# Side-chain variants of a helical minibinder against FlgB

The surface covered by the binder lay on the flagellar basal body rod protein FlgB from Acidobacteriota, where helices from the two ends of the target chain ran together. They presented a strip of mostly hydrophobic side chains, bordered by acidic residues on the N-terminal helix and by arginine on the C-terminal helix. The binder, a 64-residue miniprotein, laid two helices along this strip.

Target sequence: MMENPNLRRLERYLDLAAARQTIVASNLANVDTPGYRTRDLDFNAELRRAETHLTSDAARPVVREVEGLTERPDGNNVSLERESMLLAQTQLQFRLGVQLLRAELRRVQLAITEGRG

Starting binder sequence: SEFESFDKAEIAGLKKLYAEQKSLLAKNTSKKKSAKILSDIANIEALIRIFKKVVDDAKDDAAD

Backbone model:
């Protein structure tokens, strides 16, 4: 009787959402930095990677430069529209994770109290 | 507001369940029941850890 795999996945989900918010915030902070390259992580790929590496500490997601973005003459390719949309998206992803955490909490409480009743 | 108060209540509830399960473990002599109690304790510990991260991340987000 070991740790719930749903809790492991949920924790990773929340960690990835928070990490992505930090990356997007950094991109936005560098919108005027000459030569800056937009970075991101592949949320679903990172979540799948955590599922296949049961014992490894995969806490550090793979962060890559985003390809295919329009580049300004100074080399900067930050898109305010894209990054603002991603910020909203990661906020929603985080809120979903919190709701799943509450659902899992209720399941654990029920399992314990049902055993008492 | 109510939503933030609810988050604190969830952590408090988990801590209460944790203490109850620790007490049951100390009193229990059944090998089968001990395994169930230990599993419940592990789940409570994981939930407390994750919930605290969520609260800390929300505070950092609000401070920025």
């Amino acid at each position: 009787m070991m740790e719930n795999p749903n809790l492991r996945r949920l924790e990773r989900y929340l960690d990835l959402a928070a990490a992505r918010q930090t990356i997007v915030a950094s991109n936005l902070a560098n919108v005027d930095t000459p030569g800056y390259r937009t970075r991101d992580l592949d949320f679903n790929a990172e979540l799948r990677r955590a599922e296949t590496h049961l014992t490894s500490d995969a806490a550090r997601p793979v962060v890559r430069e985003v390809e295919g973005l329009t580049e300004r003459p100074d080399g900067n390719n930050v898109s305010l529209e894209r990054e603002s949309m991603l910020l909203a998206q990661t906020q929603l992803q985080f809120r979903l994770g919190v709701q799943l955490l509450r659902a899992e909490l209720r399941r654990v409480q029920l399992a314990i109290t049902e055993g008492r009743g | 507001s109510e939503f933030e108060s609810f988050d604190k209540a969830e952590i408090a509830g988990l801590k209460k369940l944790y203490a109850e399960q620790k007490s049951l473990l100390a009193k229990n002599t059944s090998k089968k029941k001990s395994a169930k109690i230990l599993s419940d304790i592990a789940n409570i510990e994981a939930l407390i850890r994750i919930f605290k991260k969520v609260v800390d991340d929300a505070k950092d987000d609000a401070a920025d």

All structures and effects on binding were computed, and none was measured. Each design was made from, and compared with, the best sequence up to that point, termed the incumbent.

## 1. E10M and S39F

Predicted binding deteriorated sharply after E10M and S39F. In the starting binder, Glu10 on helix 1 rested against target Leu105, while Ser39 on helix 2 only grazed target Met2. The variant could not be placed reliably on the target, so its contacts offered no explanation and neither mutation could be singled out. The starting sequence remained the incumbent.

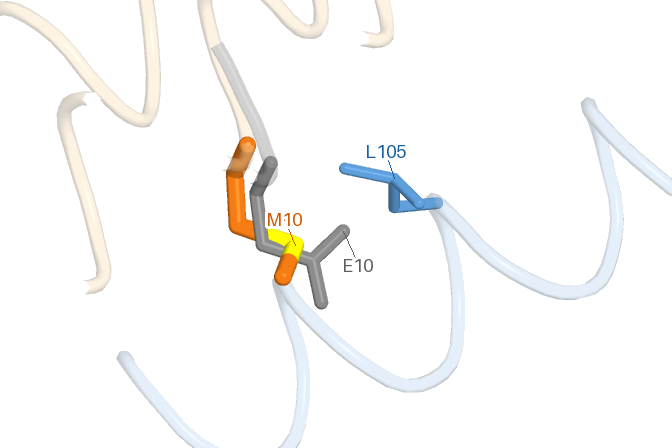
E10M near target Leu105, with the variant overlaid on the earlier pose (old side chain gray, new side chain orange, target residues blue). Here and below, any dashes link polar atoms that lie close in one sampled model; the text follows the consensus of the predictions, so the two can differ.

## 2. F6Y

As a result of F6Y, modelled affinity fell. Binder Phe6, on helix 1, had lain against target Arg102. Tyrosine adds only a hydroxyl to the ring, but no dependable pose emerged for the variant, and the reason for the cost stayed unclear. The mutation was dropped.

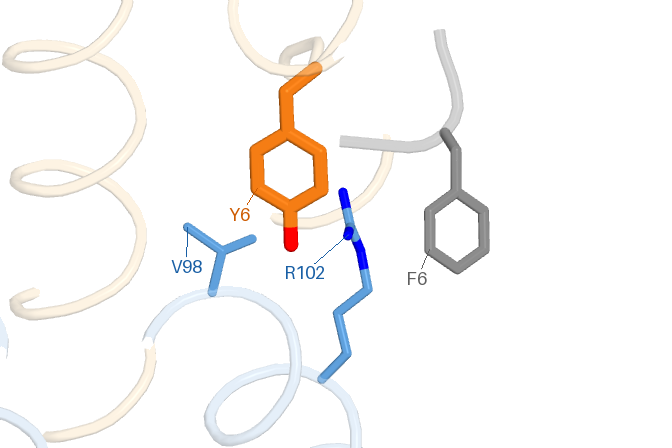
F6Y overlaid on the earlier pose, with target Val98 and Arg102.

## 3. K53L

The next mutation, K53L, was predicted to hurt binding. Binder Lys53, on helix 2, had formed salt bridges with target Glu11 and Asp15. Although the variant's placement was uncertain, leucine cannot pair with either carboxylate, so the loss of a positive charge at this acidic edge was a likely cause. Lys53 was retained.

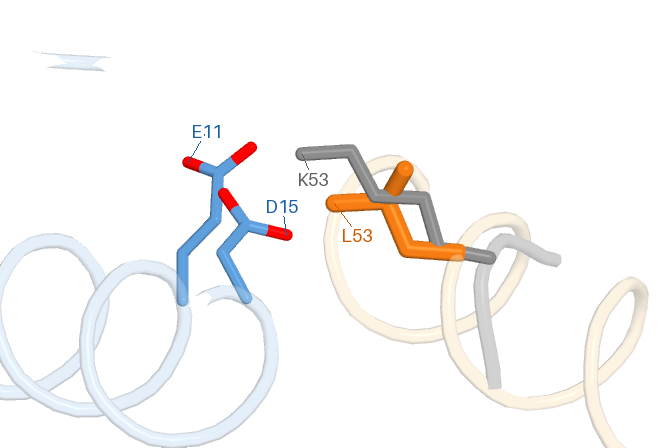
K53L overlaid on the earlier pose, with target Glu11 and Asp15.

## 4. D57F

With D57F, affinity was expected to increase greatly. Binder Asp57, late in helix 2, had held a carboxylate against the nonpolar target residues Ala18 and Phe94. Phenylalanine kept both contacts and also reached target Gln21. The ring probably covered this patch more fully while avoiding the cost of stripping water from a charge. This design became the incumbent.

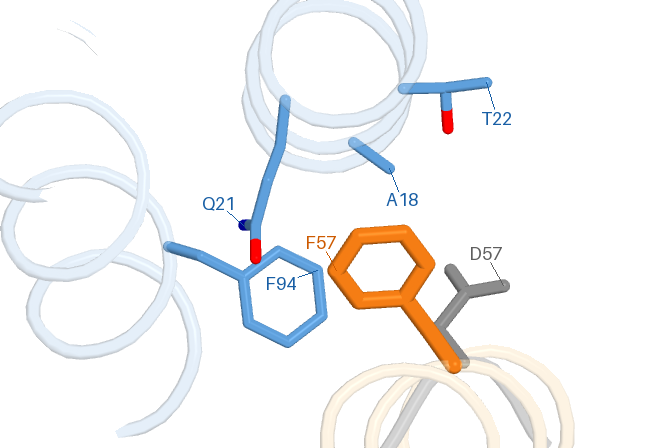
D57F among target Ala18, Gln21, Thr22 and Phe94.

## 5. D40A

Computed binding remained comparable after D40A. On binder helix 2, alanine touched target Ile112 just as aspartate had, which suggested that the carboxylate contributed little and that the atoms nearest the backbone sufficed for this contact. The incumbent was unchanged.

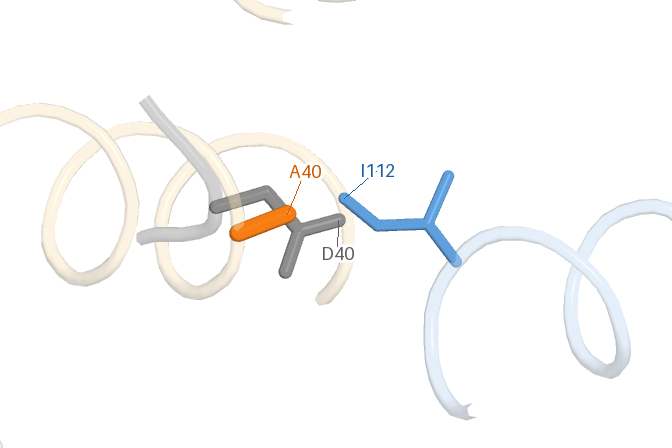
D40A beside target Ile112.

## 6. V54L

V54L led to a loss of predicted affinity. Binder Val54, on helix 2, sat against target Phe94 and Val98, and leucine extended this to target Leu14. Elsewhere, however, binder Phe51 lost contact with target Arg102, and binder Ala42 with target Met1. The longer side chain may have shifted the helix at a site that valine already filled adequately. Val54 was kept.

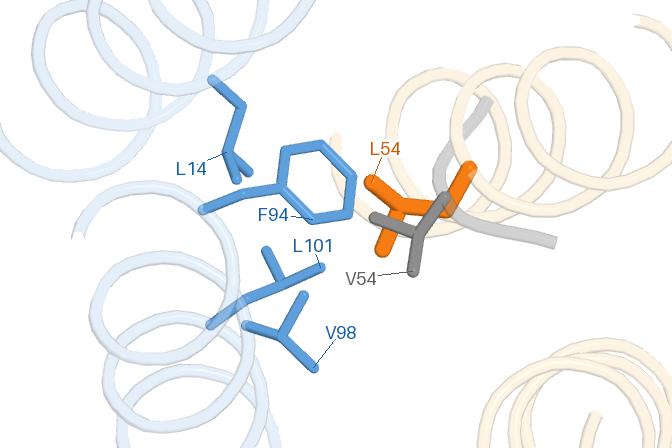
V54L with target Leu14, Phe94, Val98 and Leu101.

## 7. L14Y

L14Y, for its part, severely impaired modelled binding. Both leucine and tyrosine at this position on binder helix 1 met target Leu105, but the surrounding interface changed. Binder Asp7 lost its salt bridge to target Arg102, binder Phe51 parted from the same arginine, and binder Glu10 left target Leu105. A new salt bridge from binder Glu20 to target Arg116 did not compensate. The ring was plausibly too bulky to let its neighbours settle onto the target, and the mutation was discarded.

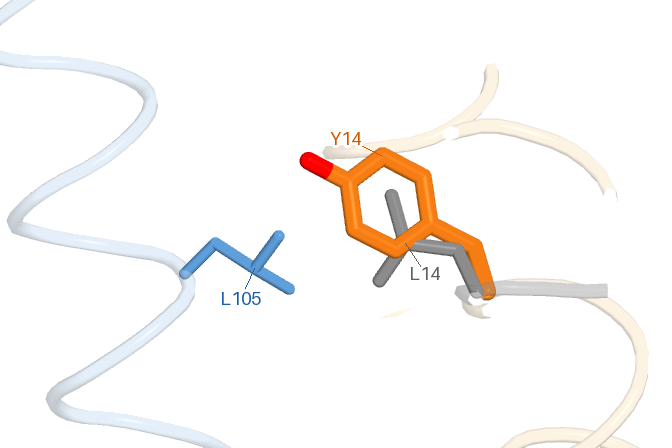
L14Y against target Leu105.

## 8. F57Y and D60M

With F57Y and D60M together, affinity was expected to stay about the same. Binder Tyr57 still contacted target Ala18 and Phe94, but exchanged packing against target Gln21 for packing and a hydrogen bond with target Asp15. Further along helix 2, Met60 brushed target Thr22, where Asp60 had had no consistent partner. Binder Ala42 and Asn43 lost their respective contacts with target Met1 and Leu7. Either aromatic ring appeared acceptable at position 57, although tyrosine was not tested alone. Neither mutation was carried forward.

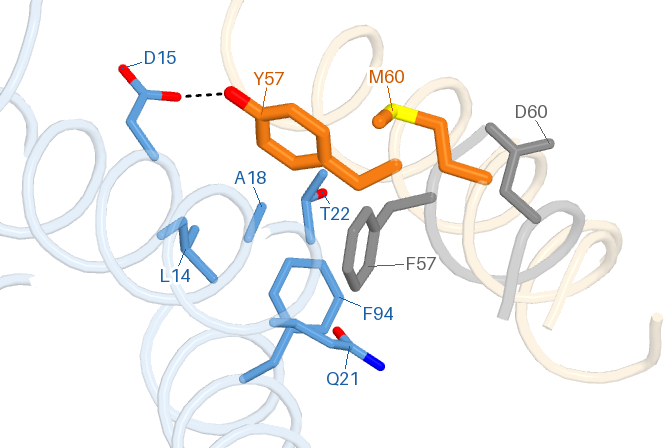
F57Y and D60M with target Asp15, Ala18, Gln21, Thr22 and Phe94.

## 9. S39A and D61E

Predicted binding was little altered after S39A and D61E, both on binder helix 2. Position 39 made no lasting contact as either serine or alanine. Asp61 had skimmed target Gln21, and the longer glutamate skimmed target Gln91 as well. Binder Phe3 also gained a contact with target Phe94, without evident benefit. These conservative changes probably lay too near the rim to matter, and the incumbent stood.

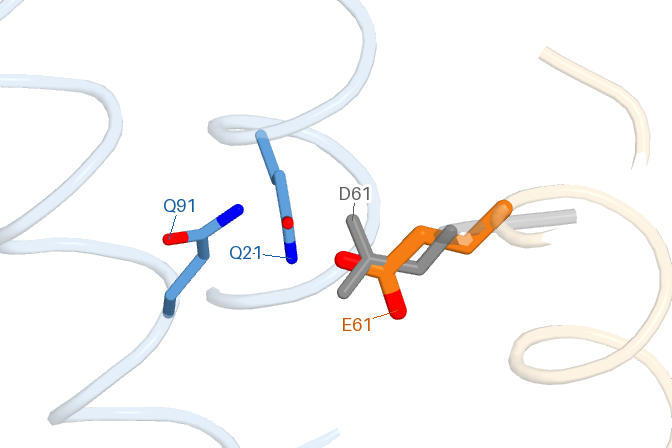
D61E near target Gln21 and Gln91.

## 10. D7E

As a result of D7E, computed affinity was neither appreciably gained nor lost. Both acids at this position on binder helix 1 formed a salt bridge with target Arg102, the flexible side chains presumably absorbing the extra methylene. The mutation was not adopted.

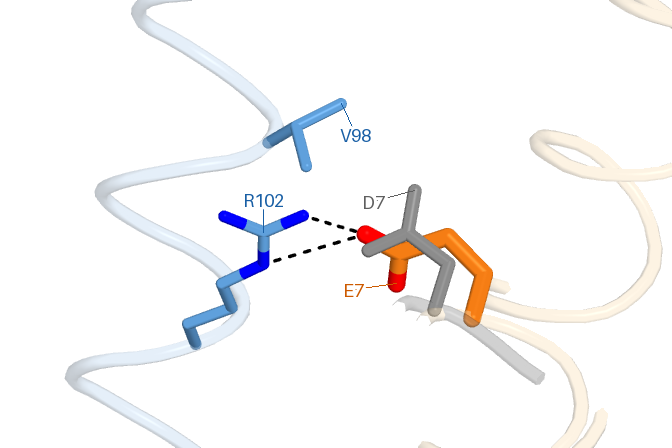
D7E with target Val98 and Arg102.

## 11. I44V

As for I44V, it made little difference to predicted binding. Binder Ile44, on helix 2, had pressed against target Ile112, whereas the shorter valine only just reached target Val108 and Ile112. Binder Lys36 gained a hydrogen bond to the backbone of target Ala111, and binder Ala42 lost touch with target Met1. Slightly looser packing thus seemed tolerable here, but the incumbent kept Ile44.

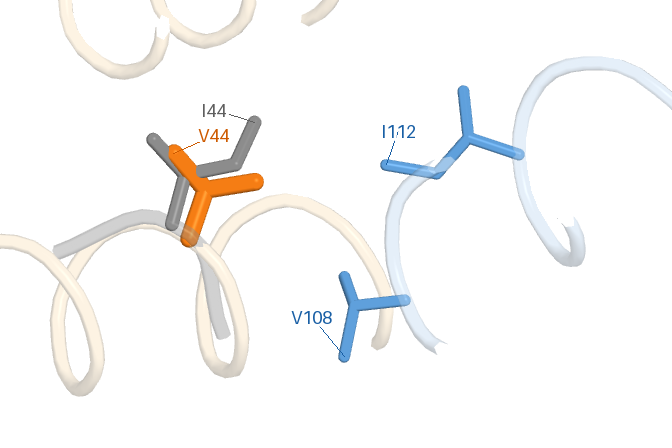
I44V facing target Val108 and Ile112.

## 12. D61Q

With D61Q, affinity was expected to hold steady. Glutamine, like aspartate, made only glancing contact with target Gln21. Together with design 9, this suggested that neither the charge nor the exact length of binder residue 61 mattered much. The incumbent was retained.

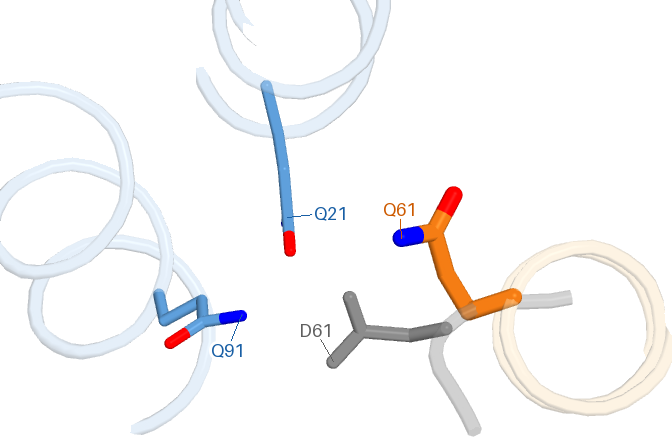
D61Q near target Gln21 and Gln91.

## 13. D40Y and K53R

Modelled binding deteriorated greatly after D40Y and K53R. Binder Arg53 preserved the salt bridges to target Glu11 and Asp15 and also packed against Glu11. Binder Tyr40 kept the contact with target Ile112, reached target Ala111 and hydrogen-bonded to its backbone. Binder Leu47 gained a contact with target Leu101, but binder Leu17 and Ile44 both came away from target Ile112, and binder Asn43 from target Val108.

The tyrosine may have made its own contacts at the expense of the packing around it, although a cost from arginine could not be excluded. Both mutations were rejected.

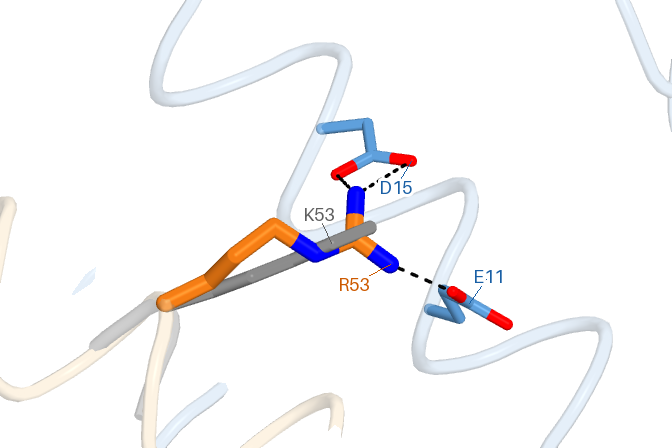
K53R with target Glu11 and Asp15.

## 14. F3M and F6R

F3M and F6R together produced a gain in predicted affinity. Near the start of binder helix 1, Met3 only grazed target Arg102, as Phe3 had. Binder Arg6 took over the packing of Phe6 against that residue, while bringing a positive charge close to those of target Arg102 and Arg106, which would ordinarily be unfavorable. Binder Ala42 lost its contact with target Met1. Binder Glu20 gained a salt bridge to target Arg116, but that bridge had also appeared in the much poorer design 7.

The contacts therefore did not clearly explain the gain, and neither mutation could be credited alone. The double mutant became the incumbent.

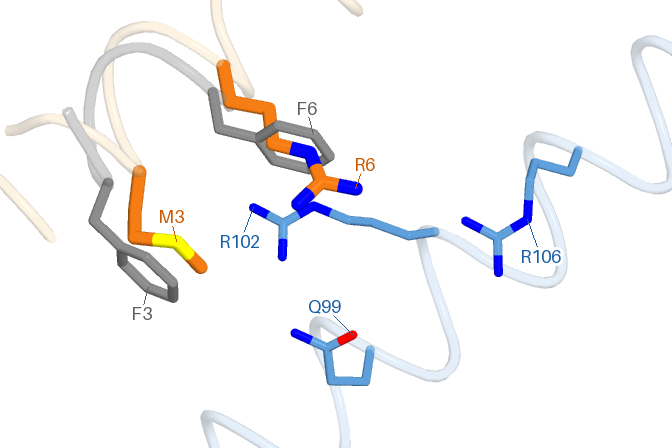
F3M and F6R with target Gln99, Arg102 and Arg106.

## 15. E10M and L14V

The pair E10M and L14V was predicted to harm binding severely. Binder Met10 contacted target Arg102 in addition to Leu105, binder Val14 still touched Leu105, and binder Leu17 gained a contact with target Gln109. However, binder Arg6 no longer lay against target Arg102, and the bridge from binder Glu20 to target Arg116 disappeared.

Removing an acid from among several arginines may have been costly, as may shortening the side chain over Leu105. Both designs containing E10M had fared very poorly, but each carried a second mutation, so its role remained an inference. The incumbent was unchanged.

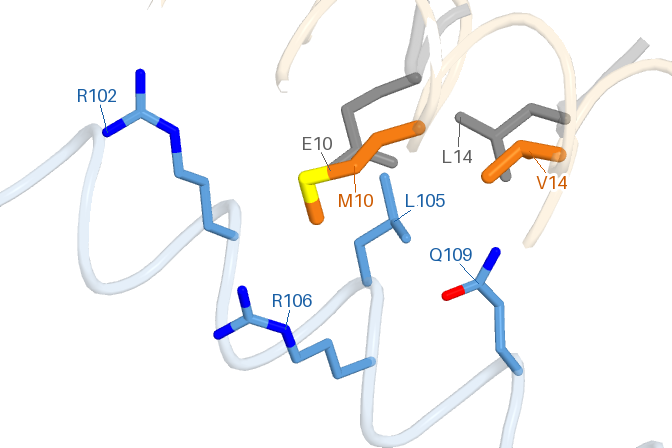
E10M and L14V with target Arg102, Leu105, Arg106 and Gln109.

## 16. Q21Y and F51V

With Q21Y and F51V, affinity was expected to decrease steeply. Binder Gln21, on helix 1, had scarcely reached target Ile112 and Arg116, whereas tyrosine lay against Ile112 and hydrogen-bonded to its backbone. Binder Phe51, on helix 2, had spanned target Leu101, Arg102 and Leu105, of which valine retained only Leu101. Binder Asn43 also lost contact with target Val108. A gap at the centre of the interface probably outweighed the additions at its edge, though the mutations were not tested separately. Neither was kept.

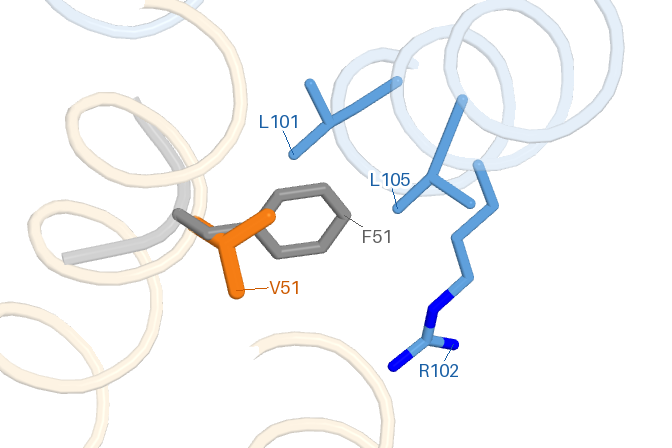
F51V with target Leu101, Arg102 and Leu105.

## 17. D7G

Predicted binding improved after D7G. Glycine gave up the salt bridge from binder Asp7 to target Arg102 and made only slight contact with it. Binder Glu10 now packed against that arginine and formed a salt bridge with it, while binder Met3 came to rest on target Phe94. Although glycine usually destabilizes a helix, removing the side chain may have let helix 1 sit more favorably, with a neighbouring acid supplying the charge. The mutation was carried forward.

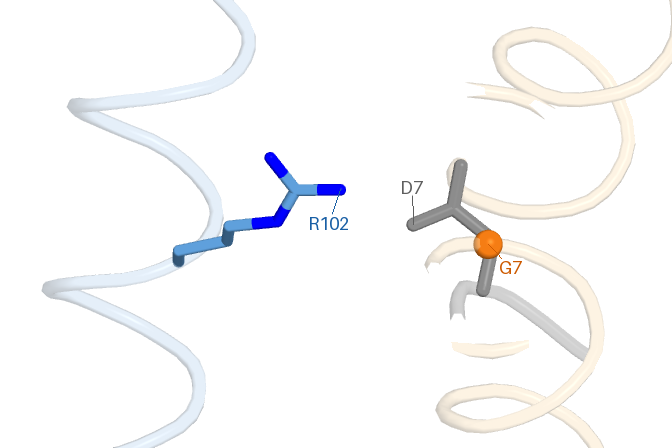
D7G beside target Arg102.

## The best design

Design 17 was the best overall. It carried F3M, F6R, D7G and D57F, had a confidently modelled interface, and was predicted to bind far better than the starting sequence.

Final binder sequence: SEMESRGKAEIAGLKKLYAEQKSLLAKNTSKKKSAKILSDIANIEALIRIFKKVVDFAKDDAAD

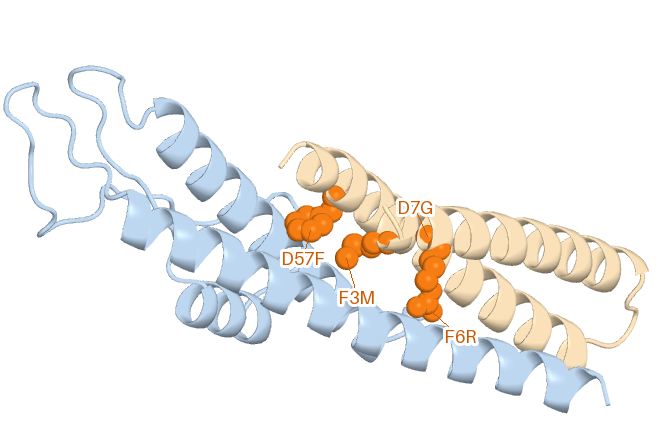
The whole final complex, with the target pale blue, the binder pale orange and the side chains that differ from the start as orange spheres.

## What the predictions favored on this target

The predictions favored a closely fitted hydrophobic core. Binder Leu14, Leu47, Ile50, Phe51 and Val54 covered the strip formed by target Leu7, Phe94, Val98, Leu101, Leu105 and Val108, and binder Leu17 and Ile44 continued it to target Ile112. The clearest single gain came from replacing an acid with phenylalanine at binder position 57, against target Ala18 and Phe94. Added bulk was disfavored at binder positions 14 and 54, and possibly at 40, even when the new side chain made additional contacts. Designs that shrank Leu14 or Phe51 to valine also did very poorly, though each included another mutation.

At the borders, the predictions mostly favored complementary charge. Binder Arg49 and Lys53 faced target Glu3, Glu11 and Asp15, and leucine at position 53 was disfavored. Binder Glu10 and Glu20 paired with target Arg102 and Arg116, respectively. Early in helix 1, the preferred combination was Met3, Arg6 and Gly7, which simple rules of charge and packing would not have suggested. Modest changes at binder positions 39, 40, 44 and 61 left predicted binding about the same.